# Side-chain chemistry of a minibinder against a Microbacterium DivIVA domain-containing protein

The chosen site on the DivIVA domain-containing protein from Microbacterium posed a problem of mixed chemistry. Methionine, tyrosine and tryptophan side chains lay among charged residues and loop backbone, so a binder had to cover nonpolar surface while accommodating polar groups. All structures and effects reported here came from computational prediction, and none was measured.

Target sequence: MAKKARQPLEEWLASHPLRKPGLFGGEGYSRRAVDEVTDKIVDRLRADRQYMDLIKKLDFPRAPRAEAYDIAAVDDLFDNLKWGSDPRH

Starting 63-residue minibinder: HLSLIEQQAPALVEMFADNPEHAEDRAEIVEALEAGGSDDEIRALLAKLRERDKERERAKNAQ

A model of the two together, with the target as the first chain:
């Protein structure tokens, strides 16, 4: 019964669910820059609008581990959003 | 109303317009939409195309 109702995708994204780089990961993508884009996607989802234009040419600046998201996690999130698959597994 | 994730197939058709690398992907999506494919059939197609695209990207990175 623990997983009866799925959290809406836009609410999951708004919670900023991406992990930090691992201990040996070094730099990652700037958390502030990624949040700026995912917040815009959240606005699109709430308005029933397409978001594909926001994904077409992503180029996030790098940031130190303490201010970053893991690169692979970011890449996987946006790949799922592009192809319409569930990033939350 | 439907989430945009459930409507991604038409969005990908638009995104792949004028894209030779994804021309076959686009054609497969259009064919499935015109045939009236169920949501499950279209999701399975997109999952297949996603995996094919990942293989293309791996090949590029490996040279």

In the starting model, binder helix 1 lay against target Tyr51, Met52 and the stretch from Leu81 to Gly84. Helix 3 met target Trp83 and the charged residues nearby. Each candidate was made from, and compared with, the best design so far. All substitutions were in the binder.

## 1. Ala11→Ser

Ala11→Ser, in helix 1, weakened predicted binding. The alanine had packed on target Met52, whereas the serine lay against target Gln50, and binder Met15 lost its contact with target Lys82. Trading a small nonpolar contact for a polar one may have loosened the helix. The substitution was not kept.

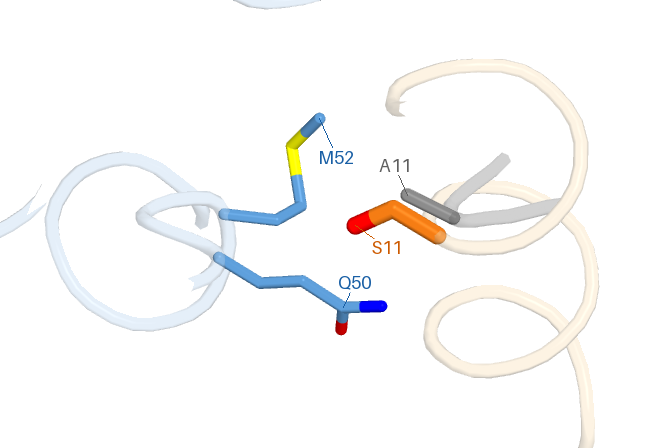
Ala11→Ser beside target Gln50 and Met52, with the old side chain in gray, the new one in orange and target residues in blue. Only one of the repeated predictions is pictured each time, with dashes for its possible hydrogen bonds; the description keeps to bonds found in a majority of the models.

## 2. Arg50→Lys

With Arg50→Lys in helix 3, predicted binding was essentially unchanged. The arginine had formed salt bridges with target Asp76 and Asp79 and packed on Trp83. Lysine lost the bridges but rested against target Asp79 and Trp83 and hydrogen-bonded to Asn80, which apparently compensated. The starting design remained the best so far.

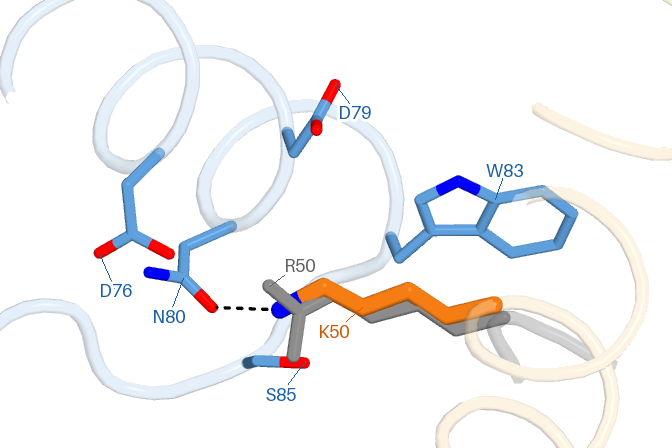
Arg50→Lys with target Asp76, Asp79, Asn80 and Trp83.

## 3. Arg50→Glu

Arg50→Glu greatly reduced predicted binding, and the binder could not be placed reliably. A negative charge where arginine had paired with target Asp76 and Asp79 would probably have been repelled. The candidate was discarded.

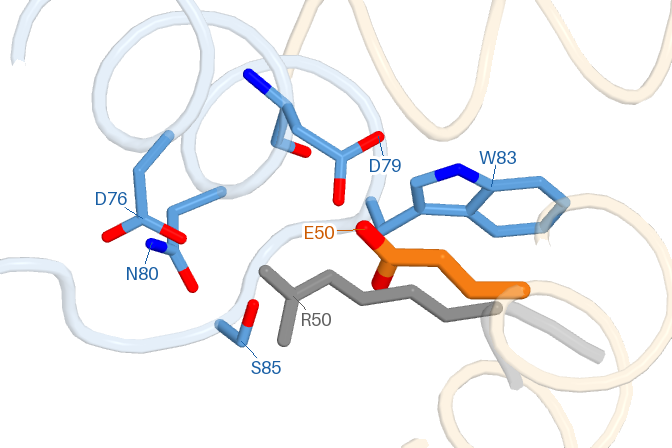
Arg50→Glu, overlaid on the earlier pose, near target Asp76 and Asp79.

## 4. Leu12→Phe, Val30→Ile and Arg50→Phe

Combining Leu12→Phe, Val30→Ile and Arg50→Phe made predicted binding much weaker, leaving no dependable model of the complex. Leu12 had packed on target Met52, Lys82 and Trp83, while Val30, in helix 2, had no consistent target contact. Phenylalanine could not supply the salt bridges of Arg50, but no single substitution could be blamed. None was kept.

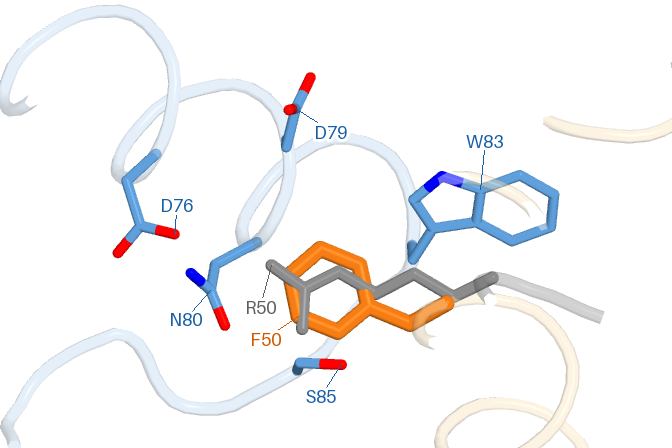
Arg50→Phe with target Asp76, Asp79 and Trp83.

## 5. Gln8→His and Ala11→Ser

Gln8→His with Ala11→Ser improved predicted binding. In helix 1, Gln8 had hydrogen-bonded to the backbone of target Leu81 and Lys82 and touched Gly84. Histidine bonded to the backbone of target Lys82 and Gly84 and extended the packing to Tyr51 and Met52, as suits a flat ring with polar nitrogens. Ser11 stayed on target Met52. Nearer the binder's N terminus, Leu2 gained contacts while Leu4 and Ile5 lost theirs.

Because the serine alone had been unfavorable, histidine was the likelier source of the gain, although it was not tested alone. This candidate became the best design so far.

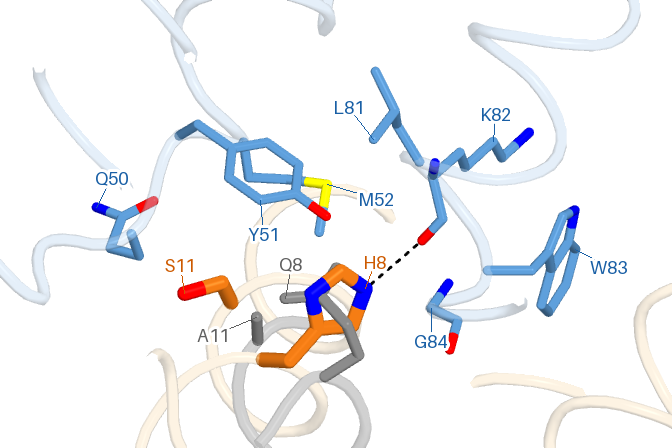
Gln8→His and Ala11→Ser with target Tyr51, Met52, Lys82 and Gly84.

## 6. Met15→Glu, His22→Asn and Val30→Ala

Predicted binding fell sharply with Met15→Glu, His22→Asn and Val30→Ala, and the binder's position became uncertain. Met15, in helix 1, had packed on target Met52, Lys56 and Lys82, and His22, in a loop, on target Trp83. A charge beside the target methionine, loss of the histidine ring or poorer packing within the binder could each have contributed. All were discarded.

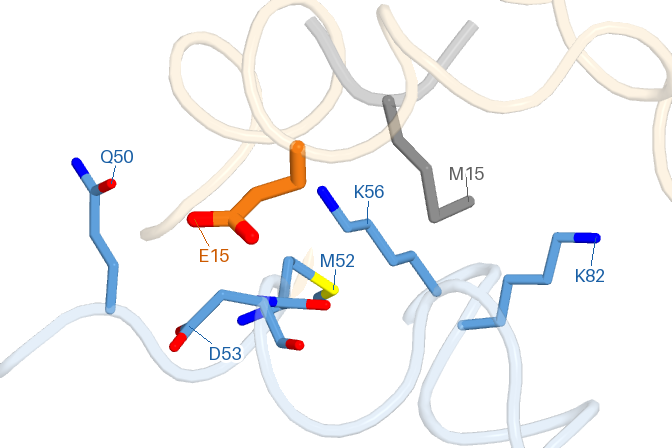
Met15→Glu with target Met52, Lys56 and Lys82.

## 7. Arg50→Phe

Arg50→Phe alone was predicted to weaken binding greatly, and no reliable complex emerged. Besides its salt bridges, the arginine now hydrogen-bonded to target Asn80 and Ser85. Phenylalanine could make none of these bonds, and in this sequence its packing apparently did not make up for them. Arginine was retained.

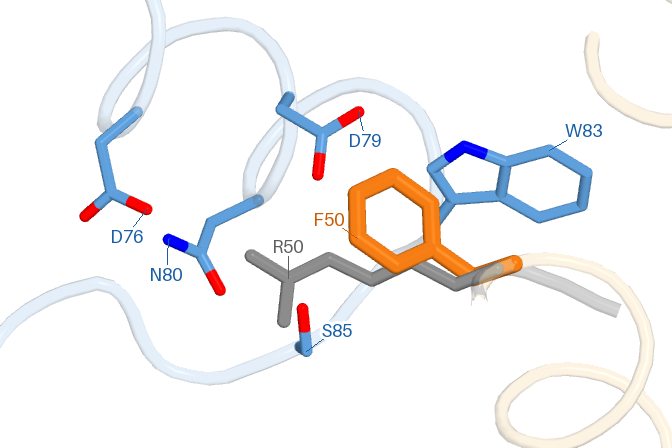
Arg50→Phe, overlaid on the earlier pose, near target Asp76, Asp79, Asn80, Trp83 and Ser85.

## 8. Gln7→Ser

Gln7→Ser, in helix 1, produced much weaker predicted binding and no trustworthy placement. The glutamine had only grazed target Asp48, Arg49 and Gln50, so its contacts did not explain the loss. Serine's lower preference for helices was one possible cause. The substitution was dropped.

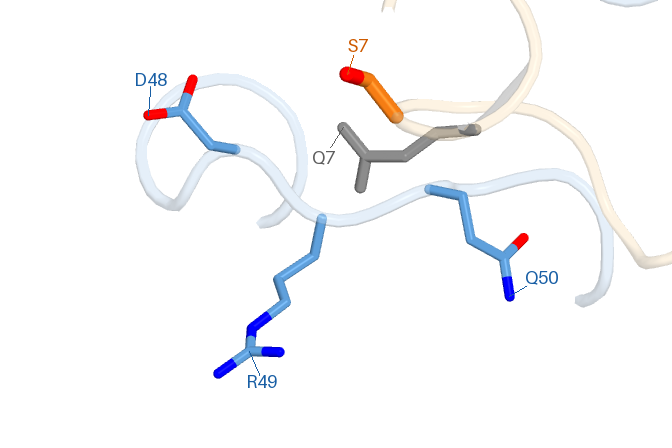
Gln7→Ser, overlaid on the earlier pose, near target Asp48, Arg49 and Gln50.

## 9. Gln7→Ser and Met15→Asn

Pairing Gln7→Ser with Met15→Asn strongly reduced predicted binding, again without a well-defined complex. Asparagine offered less nonpolar surface to target Met52, Lys56 and Lys82 than methionine had. However, the serine had caused a large loss by itself, so the candidate revealed little about position 15. Neither was kept.

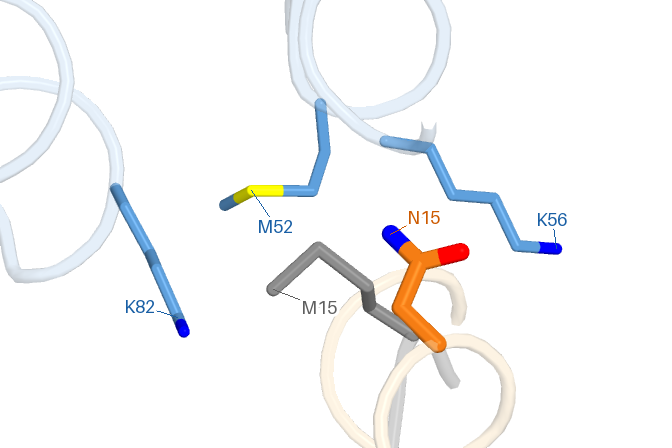
Met15→Asn, overlaid on the earlier pose, near target Met52, Lys56 and Lys82.

## 10. Gln7→Gly, Ser11→Trp and Met15→Leu

Gln7→Gly, Ser11→Trp and Met15→Leu together made predicted binding far weaker, and the binder found no settled position. Glycine may have destabilized helix 1, while tryptophan may have crowded target Met52, against which both Ser11 and Met15 had rested. The effects could not be separated, and the candidate was set aside.

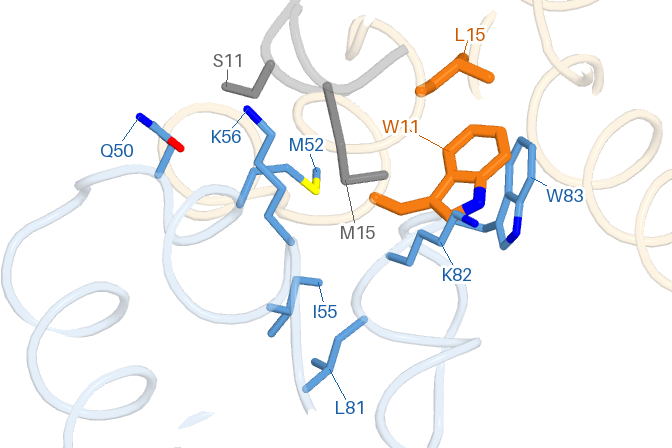
Ser11→Trp and Met15→Leu, overlaid on the earlier pose, near target Gln50, Met52, Lys56 and Lys82.

## 11. Pro10→Ile, Met15→Asn and Arg50→Phe

Predicted binding was stronger with Pro10→Ile, Met15→Asn and Arg50→Phe. Phe50 gave up the arginine's polar bonds and packed on target Asp79, Asn80, Trp83 and Ser85. Of the methionine's former partners, Asn15 kept only target Met52. Binder Gln7 settled against target Gln50, and a like-charge approach between binder Asp53 and target Asp79 disappeared.

Position 10 made no consistent target contact before or after, but removing proline may have regularized helix 1. Since Arg50→Phe alone had been very unfavorable, its effect evidently depended on the accompanying substitutions. All three were carried forward.

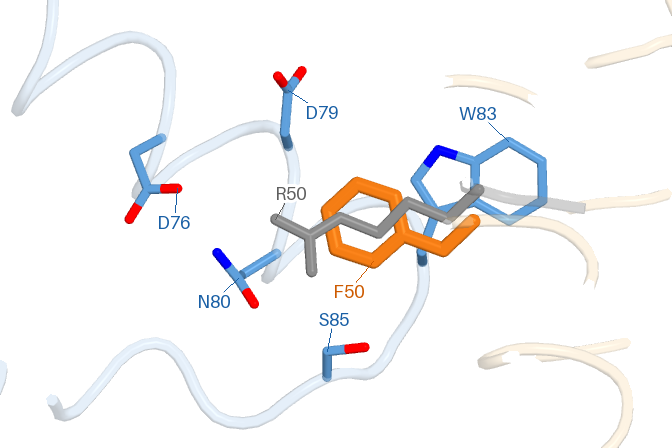
Arg50→Phe with target Asp79, Asn80, Trp83 and Ser85.

## 12. Leu12→Phe

Leu12→Phe greatly improved predicted binding. Phenylalanine touched the same target residues as leucine, Met52, Lys82 and Trp83, so the larger ring probably filled the space among them more fully. Its neighbors adjusted: binder Asn15 gained a hydrogen bond to target Lys56, Ser11 moved from target Met52 to Gln50, and binder Phe16 left target Trp83.

The same substitution had been part of the much weaker candidate 4, showing how a combination could conceal a useful change. This became the best design so far.

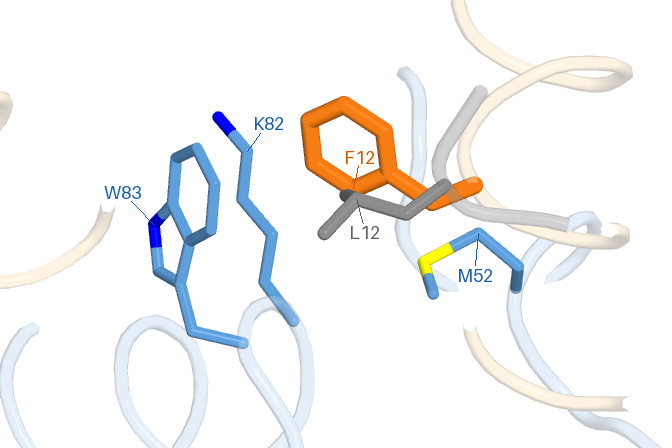
Leu12→Phe among target Met52, Lys82 and Trp83.

## 13. His8→Asn, Asn15→Tyr and Phe50→Lys

His8→Asn, Asn15→Tyr and Phe50→Lys were predicted to weaken binding greatly. Asn8 hydrogen-bonded to target Tyr51 but lost the histidine's bonds to the target backbone and its packing on Met52. Tyr15 lacked the bond to target Lys56. Lys50 bonded to target Asn80 and Ser85 and still touched Trp83, but no longer Asp79. Binder Phe12 also lost target Met52. The new hydrogen bonds apparently did not offset these combined losses, and nothing was kept.

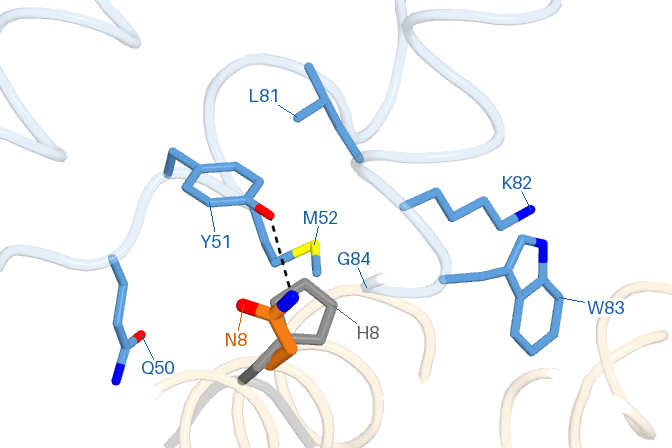
His8→Asn with target Tyr51, Met52, Lys82 and Gly84.

## 14. Asp25→His and Leu49→Lys

With Asp25→His and Leu49→Lys, predicted binding was much weaker and the complex was poorly defined. Asp25, in helix 2, and Leu49, in helix 3, had both packed on target Trp83. Replacing leucine with a charged residue beside the indole ring was a plausible cause, though the histidine may also have interfered. Both were discarded.

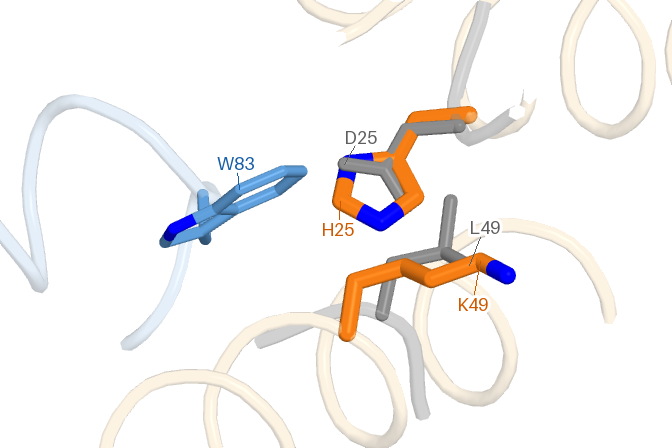
Leu49→Lys and Asp25→His around target Trp83.

## 15. His22→Asn, Leu46→Lys and Phe50→Ile

A large reduction in predicted binding followed His22→Asn, Leu46→Lys and Phe50→Ile, with no reliable placement. His22 had hydrogen-bonded to target Lys82 and, like Phe50, packed on target Trp83, which Leu46 in helix 3 only brushed. Removing rings and adding a charge probably disrupted the tryptophan's surroundings. The candidate was not kept.

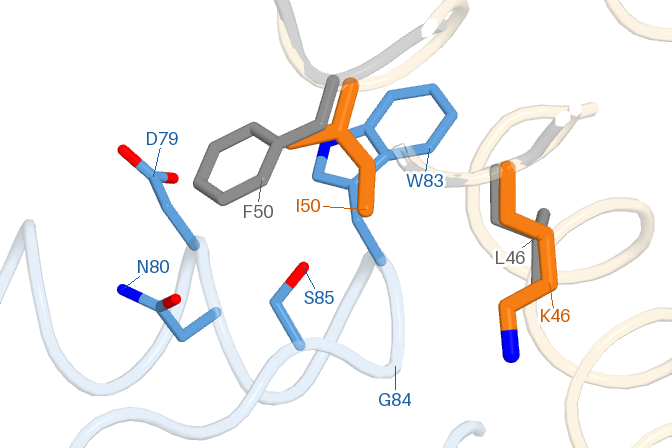
Phe50→Ile and Leu46→Lys, overlaid on the earlier pose, near target Asp79, Asn80 and Trp83.

## 16. Ser11→Pro, Asp25→Ala and Asp53→Gly

Ser11→Pro, Asp25→Ala and Asp53→Gly greatly weakened predicted binding and left the binder's position unresolved. Ser11 had touched target Gln50, and both binder aspartates had touched target Trp83. Proline in helix 1 and glycine in helix 3 may have disturbed the fold, in addition to any packing lost with the shorter side chains. None was retained.

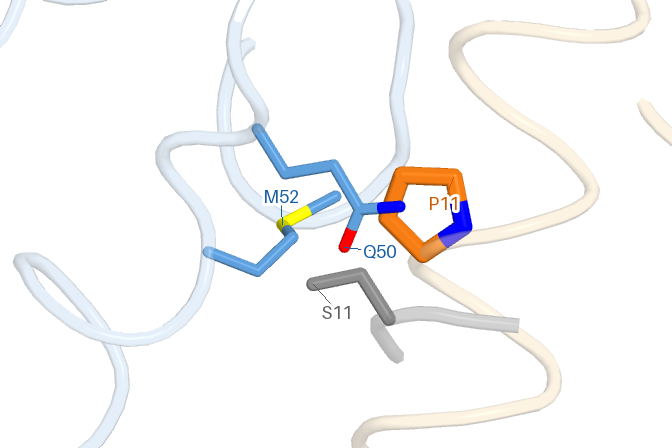
Ser11→Pro beside target Gln50 and Met52.

## 17. His8→Thr and Leu49→Met

Predicted binding was far weaker with His8→Thr and Leu49→Met. Met49 still packed on target Trp83, but the short threonine scarcely reached target Gln50, Tyr51, Met52 or Gly84 and made none of the histidine's hydrogen bonds. Binder Phe12 again lost target Met52. These contacts pointed to position 8, although neither substitution was isolated. Both were dropped.

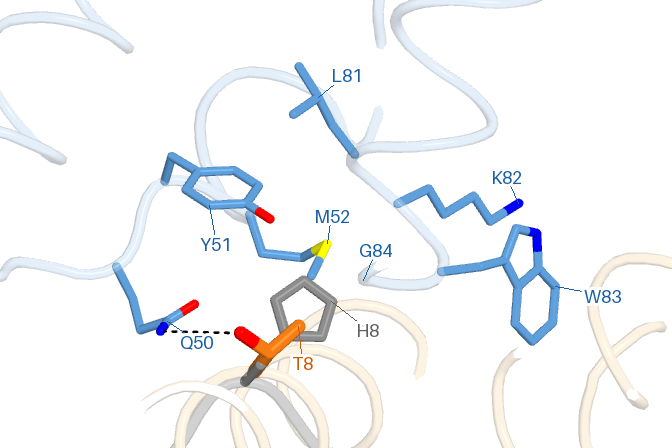
His8→Thr with target Gln50, Tyr51, Met52 and Gly84.

## What the predictions favored at this site

Candidate 12 was the best design overall, with a confidently modelled interface and far stronger predicted binding than the start. It carried Gln8→His, Pro10→Ile, Ala11→Ser, Leu12→Phe, Met15→Asn and Arg50→Phe.

Final sequence: HLSLIEQHAISFVENFADNPEHAEDRAEIVEALEAGGSDDEIRALLAKLFERDKERERAKNAQ

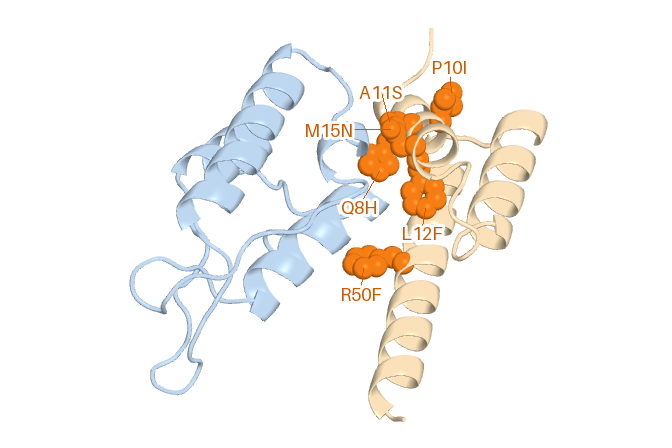
The final complex, with the target in pale blue, the binder in pale orange and side chains that differ from the start as orange spheres.

The predictions favored a binder that covered target Met52 and surrounded target Trp83. The clearest preference was for phenylalanine at binder position 12, spanning both. Histidine appeared to suit position 8 by combining ring packing with hydrogen bonds to the target backbone. Along the same helix, the favored design kept Gln7 and a small residue at 11, with Asn15 bonding to target Lys56 and Phe16 packing beside it.

Around target Trp83, it kept binder His22, Asp25, Leu49 and Asp53, although these were changed only in combinations. Binder position 50 accepted arginine or lysine in the starting sequence, and phenylalanine only in the company of Ile10 and Asn15.

The predictions argued against glutamate at binder position 50 and serine at position 7. Less directly, they disfavored smaller side chains at position 8, lysine at 46 or 49, and new proline or glycine residues in the contacting helices.